Designing a minibinder against V-type ATP synthase subunit F

The target is V-type ATP synthase subunit F from an unclassified member of the Elusimicrobiota, and the sequence used here may be a single domain of the protein.

Target sequence: MMEILRFYCIGDEDTARGFRLAGVEGREVKTAEEAAQALEEAAARENCGVVIMTRAAAGLARAKVNEIRLQRARPLIVEI

The site is largely hydrophobic. The target's strands supply Phe7, Val50, Ile52, Leu76, Val78 and Ile80, and a neighbouring helix adds Phe19, Leu21 and Ala22. Bordering this surface are a loop running from Glu3 to Leu5 and an arginine-rich stretch from Arg69 to Arg74.

The binder is a 74-residue miniprotein that lays two helices across the site.

Starting sequence: SSRKEILEFLLDILEYQMEEQKEYLEEEIEKQERGEIPEEYREESDEYIERLKEKIEILEQMKEFIEEELEELS

Modelled complex:
């Protein structure tokens, strides 16, 4: 049975907390290594359909974002 | 409420992304039909088309889930 696909959020503390109030798992990241690792972990989850990233977090993990967009259908990455 | 506002924002994200992926899909299909994809790249183009279709399916599934959540709040 396939799991229902979910959103994951990667960004600053306020953004991650805001999304958690709506039931979206959120992660705060502050460094390039944290952002790339958070994205890699979200992308490895079978139930991850869309990752929402603040533009700052996506910028910190630009290489990983580009890699996923070019090579995988899932997750889709949306910058806010 | 802030939960409803966040869910509406998520729905807007999904709708915008779905329209964008559909545009990319149509463009790639048209390039193939017009013979604009070099033969050596045809397999990559086919794979890209399949990825776009899968992305659209993902977005449709998640959109349905969000719409159900919003209906339960009304």
């Amino acid at each position: 049975m396939m799991e229902i696909l979910r959103f994951y959020c990667i960004g600053d503390e306020d953004t991650a907390r805001g999304f958690r109030l709506a039931g979206v798992e959120g992660r705060e990241v502050k460094t390039a290594e944290e952002a790339a690792q958070a994205l890699e972990e979200a992308a490895a989850r079978e139930n991850c359909g869309v990752v929402i990233m603040t533009r700052a977090a996506a910028g910190l993990a630009r290489a990983k974002v580009n890699e996923i967009r070019l090579q995988r259908a899932r997750p889709l990455i949306v910058e806010i | 409420s802030s939960r409803k506002e966040i869910l509406e924002f998520l729905l807007d994200i999904l709708e915008y992304q779905m329209e964008e992926q559909k545009e990319y899909l149509e463009e790639e299909i048209e390039k193939q039909e017009r013979g604009e994809i070099p033969e050596e790249y045809r397999e990559e183009s086919d794979e890209y088309i399949e990825r776009l279709k899968e992305k659209i399916e993902i977005l449709e599934q998640m959109k349905e889930f969000i719409e159900e959540e919003l209906e339960e709040l009304s």

Every structure and binding outcome here is computed, and none is measured. Each variant is compared with the reference, meaning the best design so far, which at first is the starting sequence.

1. What happens on changing the binder's arginine 3 to lysine? Prediction: Computed binding goes up. Near the start of helix 1, Arg3 rests against target Ala22, and Lys3 does the same while keeping the positive charge. Nearby, binder Ile6 gains a contact with target Leu21. The slimmer lysine may let this end of the helix settle more comfortably against the target's helix. This variant becomes the reference.

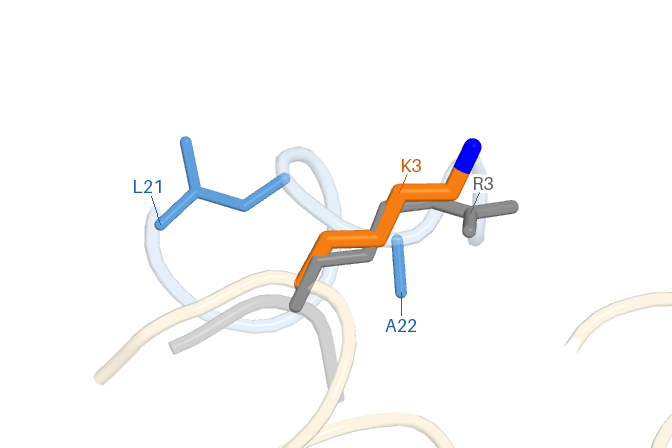
Arginine 3 to lysine is shown beside target Leu21 and Ala22, with the old side chain gray, the new one orange and the target's residues blue. In every panel, a dashed line is a polar contact in that particular model; some don't hold up in repeat predictions, and the text doesn't count them.

2. How does the binder fare with leucine 10 to arginine, arginine 51 to lysine and phenylalanine 65 to leucine? Prediction: It is predicted to bind far worse. In the reference, Leu10 on helix 1 sits against target Phe7 and Phe19. On helix 2, Arg51 grazes the target from Leu70 to Ala73, and Phe65 meets target Ile4. The variant cannot be placed reliably on the target, so its contacts are unknown. Burying a charge between aromatic rings at position 10 is a likely cause, although the other replacements may contribute. None is kept.

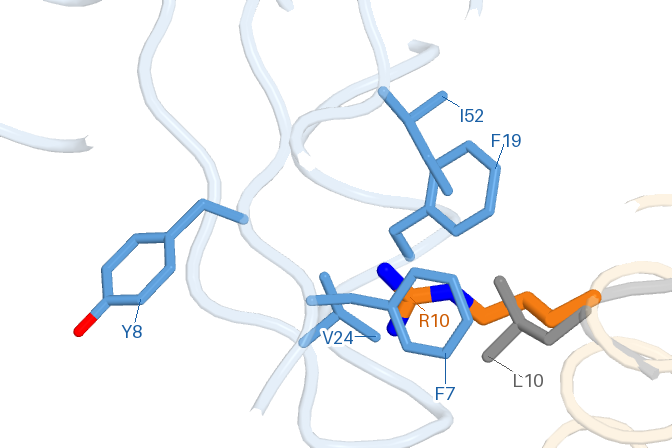
Leucine 10 to arginine is overlaid on the reference pose, among target Phe7, Tyr8, Phe19, Val24 and Ile52.

3. What follows from pairing isoleucine 6 to valine with arginine 51 to methionine? Prediction: Predicted affinity rises. On helix 1, the smaller Val6 keeps the contacts with target Phe19 and Ala22 but no longer reaches Leu21. Where Arg51 only skims the target, Met51 settles against its Arg72 and Ala73. A neutral, flexible side chain could suit this positively charged edge, but the replacements arrive together and neither can be given the credit. Both are carried forward.

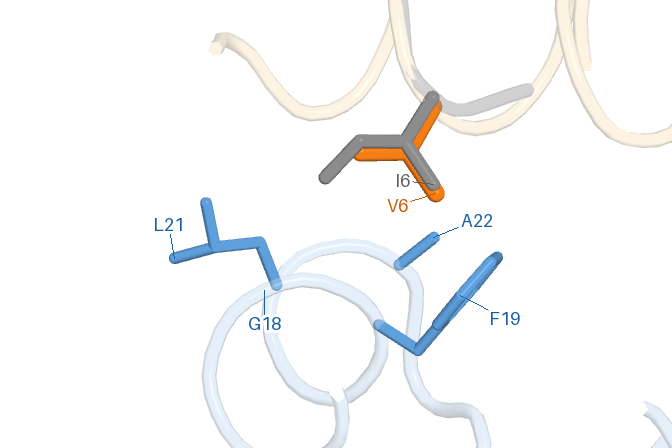
Isoleucine 6 to valine is shown with target Gly18, Phe19, Leu21 and Ala22.

4. What is the effect of glutamate 20 to leucine, glutamate 30 to glutamine and isoleucine 66 to threonine? Prediction: The combination is expected to enhance affinity. Positions 20 and 30 on helix 1 make no lasting contact with the target before or after. On helix 2, Ile66 lies against target Phe7, which the smaller, more polar Thr66 only brushes. Elsewhere, binder Phe9 gains a contact with target Ile80, and binder Gln61 forms a hydrogen bond to the backbone of target Leu5. The gain may reflect a small shift in how the helices sit, or the removal of two negative charges, and cannot be assigned to one replacement. All three enter the reference.

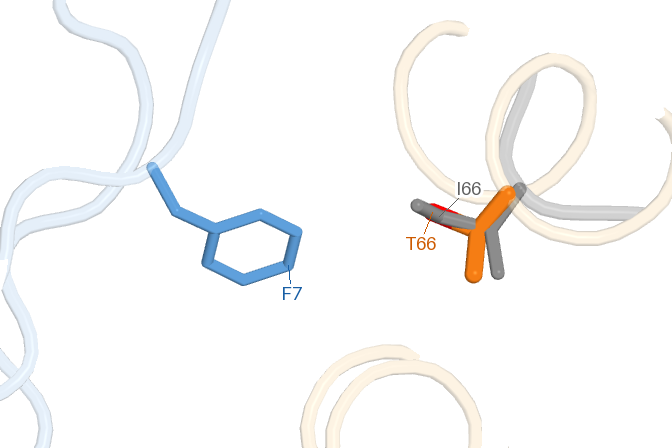
Isoleucine 66 to threonine is shown next to target Phe7.

5. How does a variant with methionine 51 to arginine and glutamate 54 to isoleucine compare? Prediction: Computed binding stays about the same. Arg51 now lies against target Arg72 and Ala73, just as Met51 does, and Ile54 takes over the contact of Glu54 with target Ala73. Binder Gln61 adds a hydrogen bond to the backbone of target Glu3. Neither that bond nor the extra hydrophobic surface at position 54 yields a net benefit in this pairing, and the reference stands.

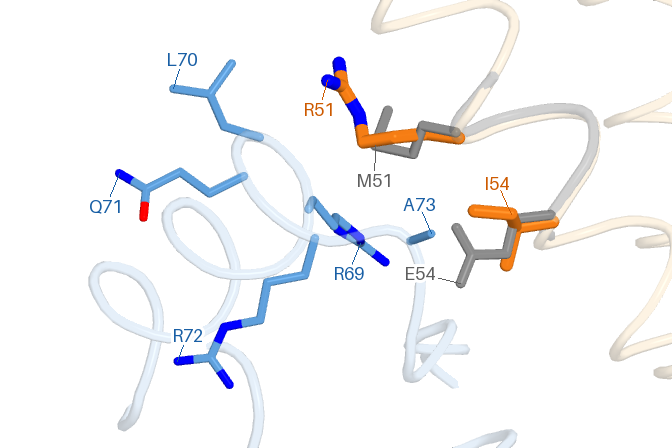
Methionine 51 to arginine and glutamate 54 to isoleucine are shown along target Arg69 to Ala73.

6. What comes of combining serine 2 to threonine, glutamate 43 to lysine and methionine 51 to arginine? Prediction: Predicted affinity is essentially unchanged. In the binder's opening loop, Thr2 makes fuller contact with target Leu21 than Ser2 does, presumably through its added methyl group. Position 43 on helix 2 has no persistent target contact with either charge, and Arg51 keeps the contacts with target Arg72 and Ala73. A little extra packing at the rim seems to count for little, and the variant is set aside.

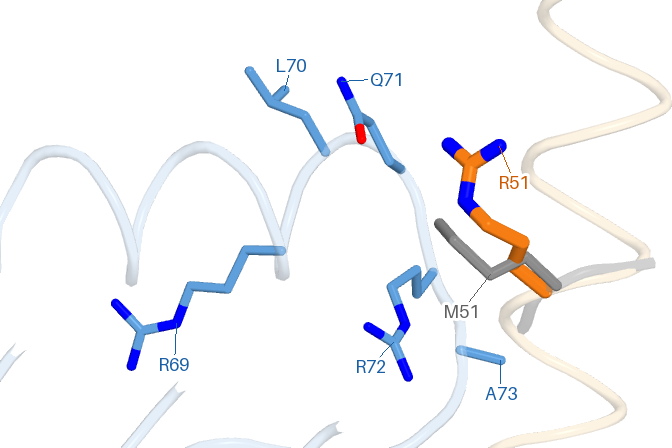
Methionine 51 to arginine is shown with target Arg69, Leu70, Gln71, Arg72 and Ala73.

7. What does methionine 51 to arginine do alone? Prediction: The variant is predicted to bind about as well as the reference. Both side chains rest on target Arg72 and Ala73, probably because each offers a long, flexible stem. Positive charge is therefore tolerated here, which argues against explaining variant 3 simply as relief of charge repulsion. The reference keeps Met51.

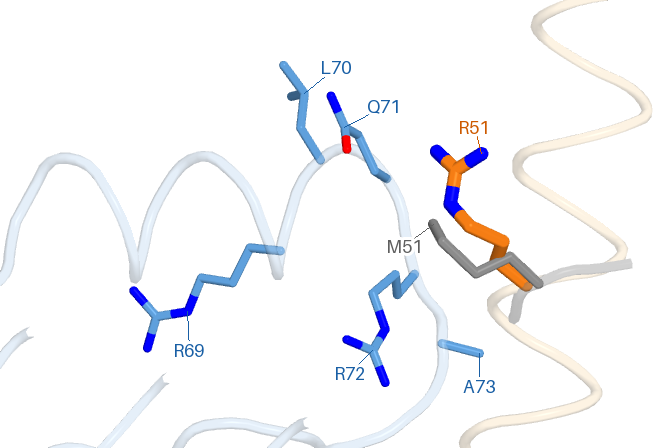
Target Arg69 to Ala73 are drawn beside the replacement of methionine 51 to arginine.

8. How does the design respond to phenylalanine 65 to glutamine? Prediction: Predicted affinity holds roughly level. Gln65, late in helix 2, preserves the contact with target Ile4 and adds a hydrogen bond to the backbone of target Leu5. Binder Gln61 gives up its own bond to Leu5 and bonds to the backbone of target Glu3 instead. Binder Val6 gains a contact with target Leu21, while binder Ile13 loses one with target Ile52. This edge offers both a hydrophobic side chain and accessible backbone, which may be why an amide serves as well as a ring. Phe65 stays.

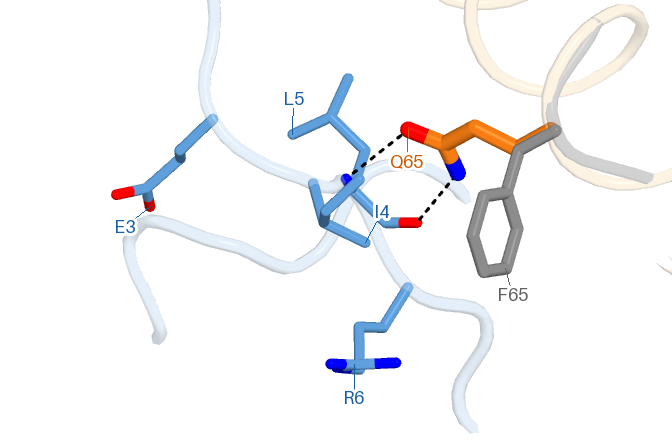
Phenylalanine 65 to glutamine is shown with target Glu3, Ile4, Leu5 and Arg6.

9. What results from glutamate 57 to glutamine? Prediction: Computed binding hardly moves. The replacement removes a negative charge from helix 2 while keeping nearly the same shape. Neither side chain engages the target consistently, so there is probably little to gain or lose. The replacement is not adopted.

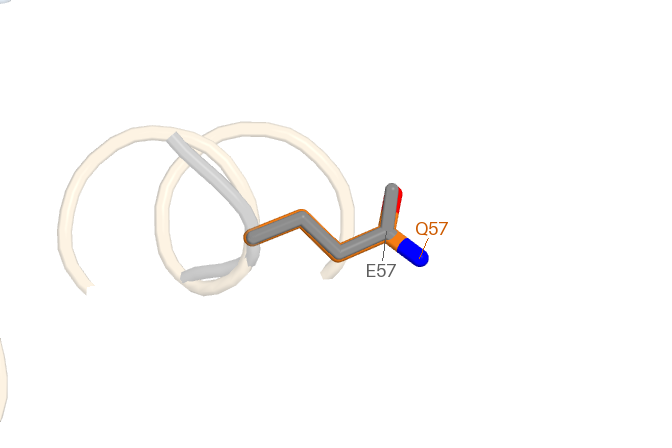
Glutamate 57 to glutamine is shown with no target residue close enough to be drawn.

10. What if glutamate 57 to glutamine and phenylalanine 65 to glutamine are made together? Prediction: The pair is expected to leave affinity about where it is. Gln57 remains outside the interface, while Gln65 again touches target Ile4 and bonds to the backbone of Leu5. As in variant 8, binder Gln61 moves its hydrogen bond from target Leu5 to Glu3, and binder Ile13 loses target Ile52. Two individually neutral replacements show no sign of cooperating, so the reference is retained.

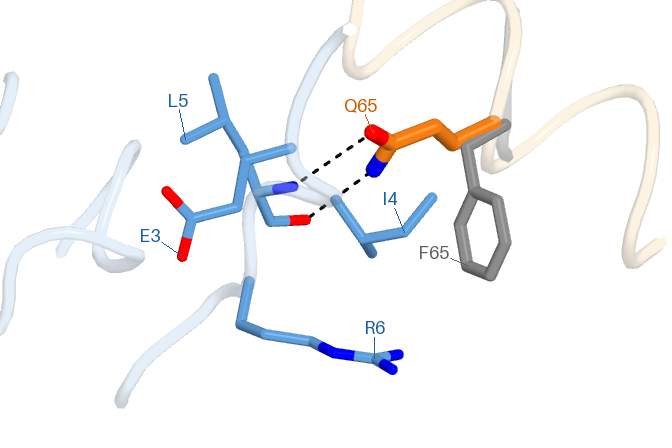
Phenylalanine 65 to glutamine is shown alongside the target segment from Glu3 to Arg6.

11. What is the outcome of valine 6 to methionine with isoleucine 13 to glutamine? Prediction: Predicted affinity falls. Met6 has the same target partners as Val6, namely Phe19 and Ala22. Further along helix 1, Ile13 contacts target Ile52 and Val78, whereas Gln13 keeps only Val78. Binder Leu10 picks up target Ile52, and binder Lys55 bonds to the backbone of target Arg69, but these do not make up the difference. Losing the contact between position 13 and Ile52 is unlikely to be the whole cause, since variants 8 and 10 lose it without penalty. More plausibly, a polar amide is costly against these hydrophobic strands, though the longer Met6 may also play a part. Both replacements are dropped.

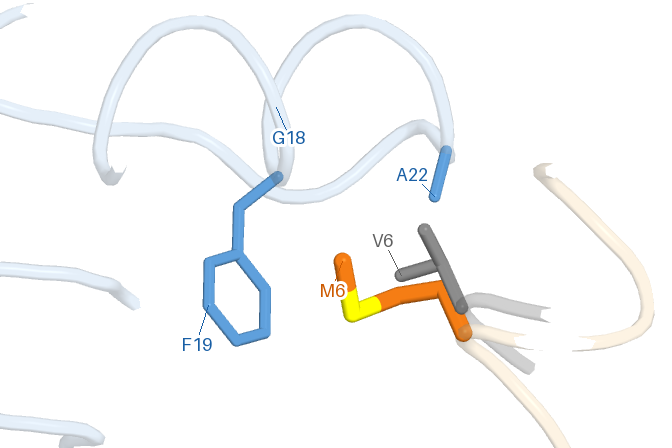
Valine 6 to methionine is shown with target Gly18, Phe19 and Ala22.

12. How do isoleucine 13 to glutamine, glutamine 21 to aspartate and lysine 55 to isoleucine act together? Prediction: Computed binding goes down sharply. In the reference, Ile13 covers target Ile52 and Val78, Gln21 on helix 1 meets target Leu76, and Lys55 on helix 2 lies across target Ala73 and Leu76. No dependable bound arrangement emerges for the variant, so there are no new contacts to compare. Gln13 and Asp21 would put a polar group and a charge against hydrophobic surface, and the branched Ile55 may lack the reach of lysine. Their separate effects are unresolved, and none is carried forward.

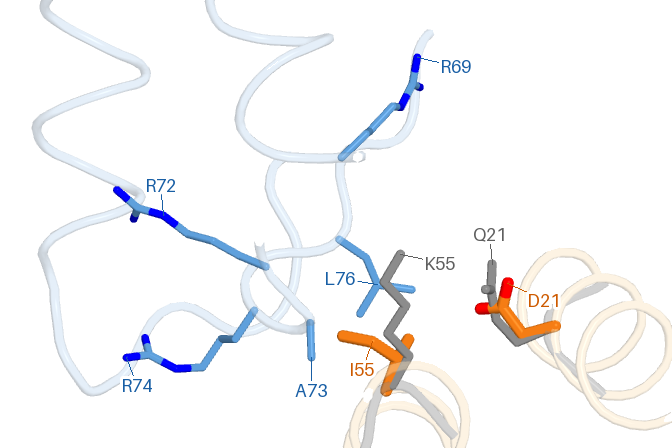
Lysine 55 to isoleucine and glutamine 21 to aspartate are overlaid on the reference pose, near target Arg69, Arg72, Ala73, Arg74 and Leu76.

13. What happens with isoleucine 58 to valine and phenylalanine 65 to tyrosine? Prediction: Predicted affinity is about equal to that of the reference. On helix 2, Val58 is one carbon smaller than Ile58 yet still nestles among target Leu5, Gly49, Arg74 and Leu76. Tyr65 adds a hydroxyl to the ring and keeps the contact with target Ile4. These conservative replacements appear to preserve the fit without improving it, and neither is kept.

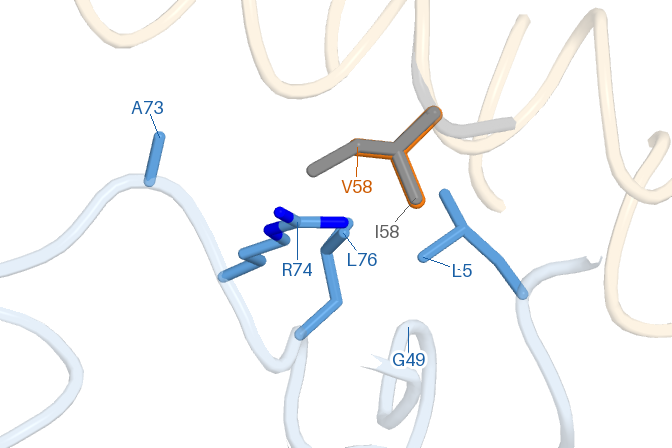
Isoleucine 58 to valine is shown among target Leu5, Gly49, Ala73, Arg74 and Leu76.

14. How does tyrosine 41 to aspartate affect the design? Prediction: Computed binding is much the same. Exchanging an aromatic ring for a short acid is a large chemical change, but position 41, early in helix 2, has no stable target contact in either form. Its distance from the site probably explains the tolerance. Tyr41 remains.

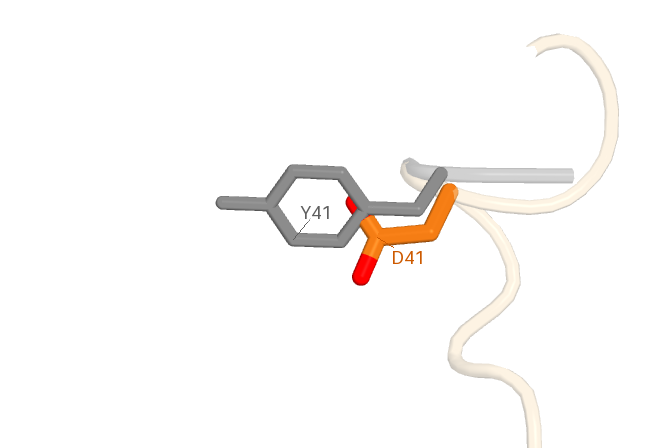
Tyrosine 41 to aspartate is shown without target residues, as none lies near enough to draw.

15. What does glutamine 17 to asparagine do? Prediction: The variant is predicted to bind about equally well. Gln17 on helix 1 leans on target Val78, which the shorter Asn17 scarcely reaches. Loosening this contact carries no clear cost, suggesting that it contributes little. The reference keeps Gln17.

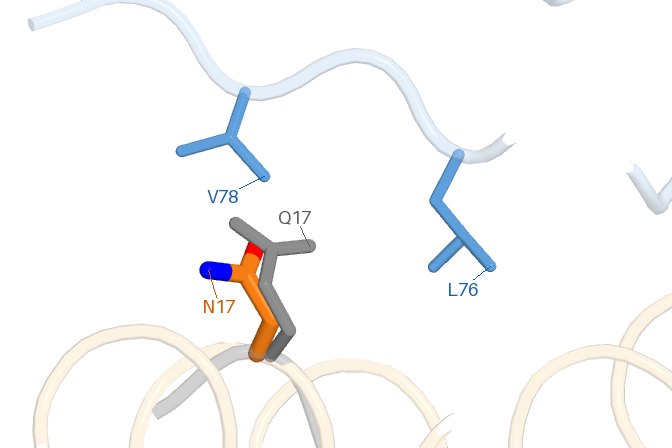
Glutamine 17 to asparagine is shown beside target Leu76 and Val78.

16. What follows from valine 6 to isoleucine? Prediction: No appreciable change in affinity is expected. Ile6 keeps target Phe19 and Ala22 and reaches Leu21 again, while binder Lys3 regains a contact with target Ala22. Either branched hydrophobic residue seems adequate. Taken with variant 7, this shows that each replacement from variant 3 can be undone singly in the present reference with little effect, so the contacts leave that earlier gain unexplained. Val6 is retained.

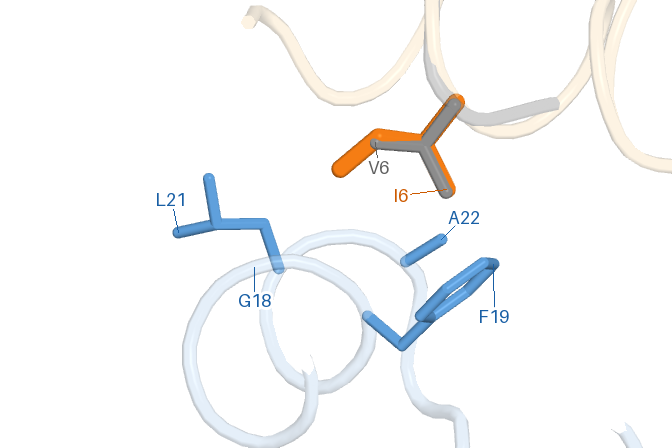
Valine 6 to isoleucine is shown against target Gly18, Phe19, Leu21 and Ala22.

17. How does the binder fare with aspartate 12 to lysine and methionine 51 to arginine? Prediction: Predicted affinity neither rises nor falls appreciably. Position 12 on helix 1 makes no sustained target contact with either charge, and Arg51 again matches the contacts of Met51 with target Arg72 and Ala73. Binder Ile13 loses its contact with target Ile52, once more without evident cost. The added positive charge appears to be tolerated, and the reference is unchanged.

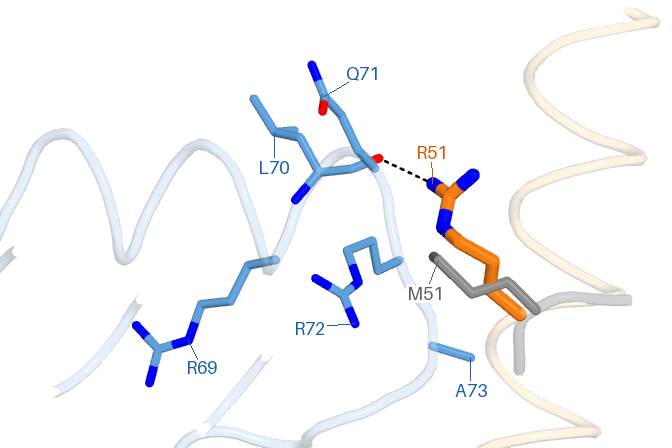
Methionine 51 to arginine is shown next to the target stretch from Arg69 to Ala73.

18. What is the effect of glutamate 54 to isoleucine with phenylalanine 65 to glutamine? Prediction: Computed binding remains close to that of the reference. Ile54 touches target Ala73 as Glu54 does. Gln65 keeps target Ile4 and bonds to the backbone of Leu5, binder Gln61 shifts its bond from target Leu5 to Glu3, and binder Ile13 parts from target Ile52. The rearranged contacts again look like an even trade, and neither replacement is adopted.

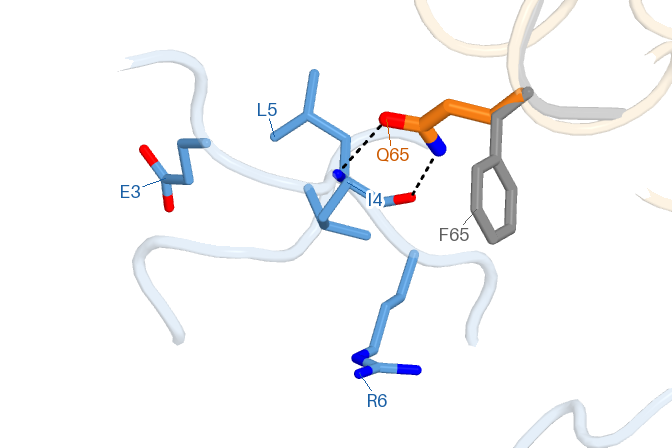
Target Glu3, Ile4, Leu5 and Arg6 are drawn around the replacement of phenylalanine 65 to glutamine.

The best design overall is variant 4, which is predicted to bind far better than the starting design and has a confidently modelled interface. It carries arginine 3 to lysine, isoleucine 6 to valine, glutamate 20 to leucine, glutamate 30 to glutamine, arginine 51 to methionine and isoleucine 66 to threonine.

Final sequence: SSKKEVLEFLLDILEYQMELQKEYLEEEIQKQERGEIPEEYREESDEYIEMLKEKIEILEQMKEFTEEELEELS

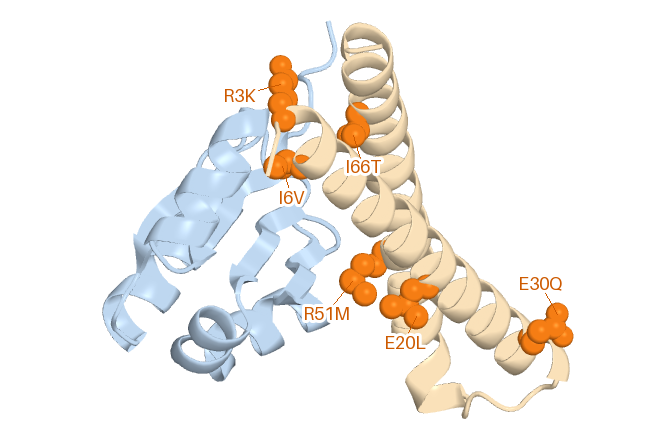
The whole final complex is shown with the target pale blue, the binder pale orange and the side chains that differ from the start as orange spheres.

Against this target, the predictions favor a continuous hydrophobic face shared between the two helices. On helix 1, binder Val6, Leu7, Phe9, Leu10, Ile13 and Leu14 together cover target Phe7, Phe19, Ala22, Ile52, Val78 and Ile80. On helix 2, Ile58 and Leu59 meet target Leu76, while Met62 spans target Leu5 to Phe7, Gly49 and Val50. Valine and isoleucine both suit positions 6 and 58. Positions 7, 9, 14, 59 and 62 are never varied, so the case for them rests on modelled contacts alone.

Around that face, the predictions favor lysine over arginine at binder position 3 and otherwise allow considerable choice: methionine or arginine at 51, glutamate or isoleucine at 54, glutamine or asparagine at 17, and phenylalanine, tyrosine or glutamine at 65. Binder Gln61 supplies a hydrogen bond to the target's backbone, but further bonds along that edge bring no computed gain. Leu20, Gln30 and Thr66 are favored as a set, despite having little direct contact with the target.

The predictions disfavor the variants that put a charged or polar side chain at binder position 10 or 13, although each of those also carries other replacements. The safest reading is to keep both positions hydrophobic, and to retain the long side chains of Gln21 and Lys55 beside target Leu76.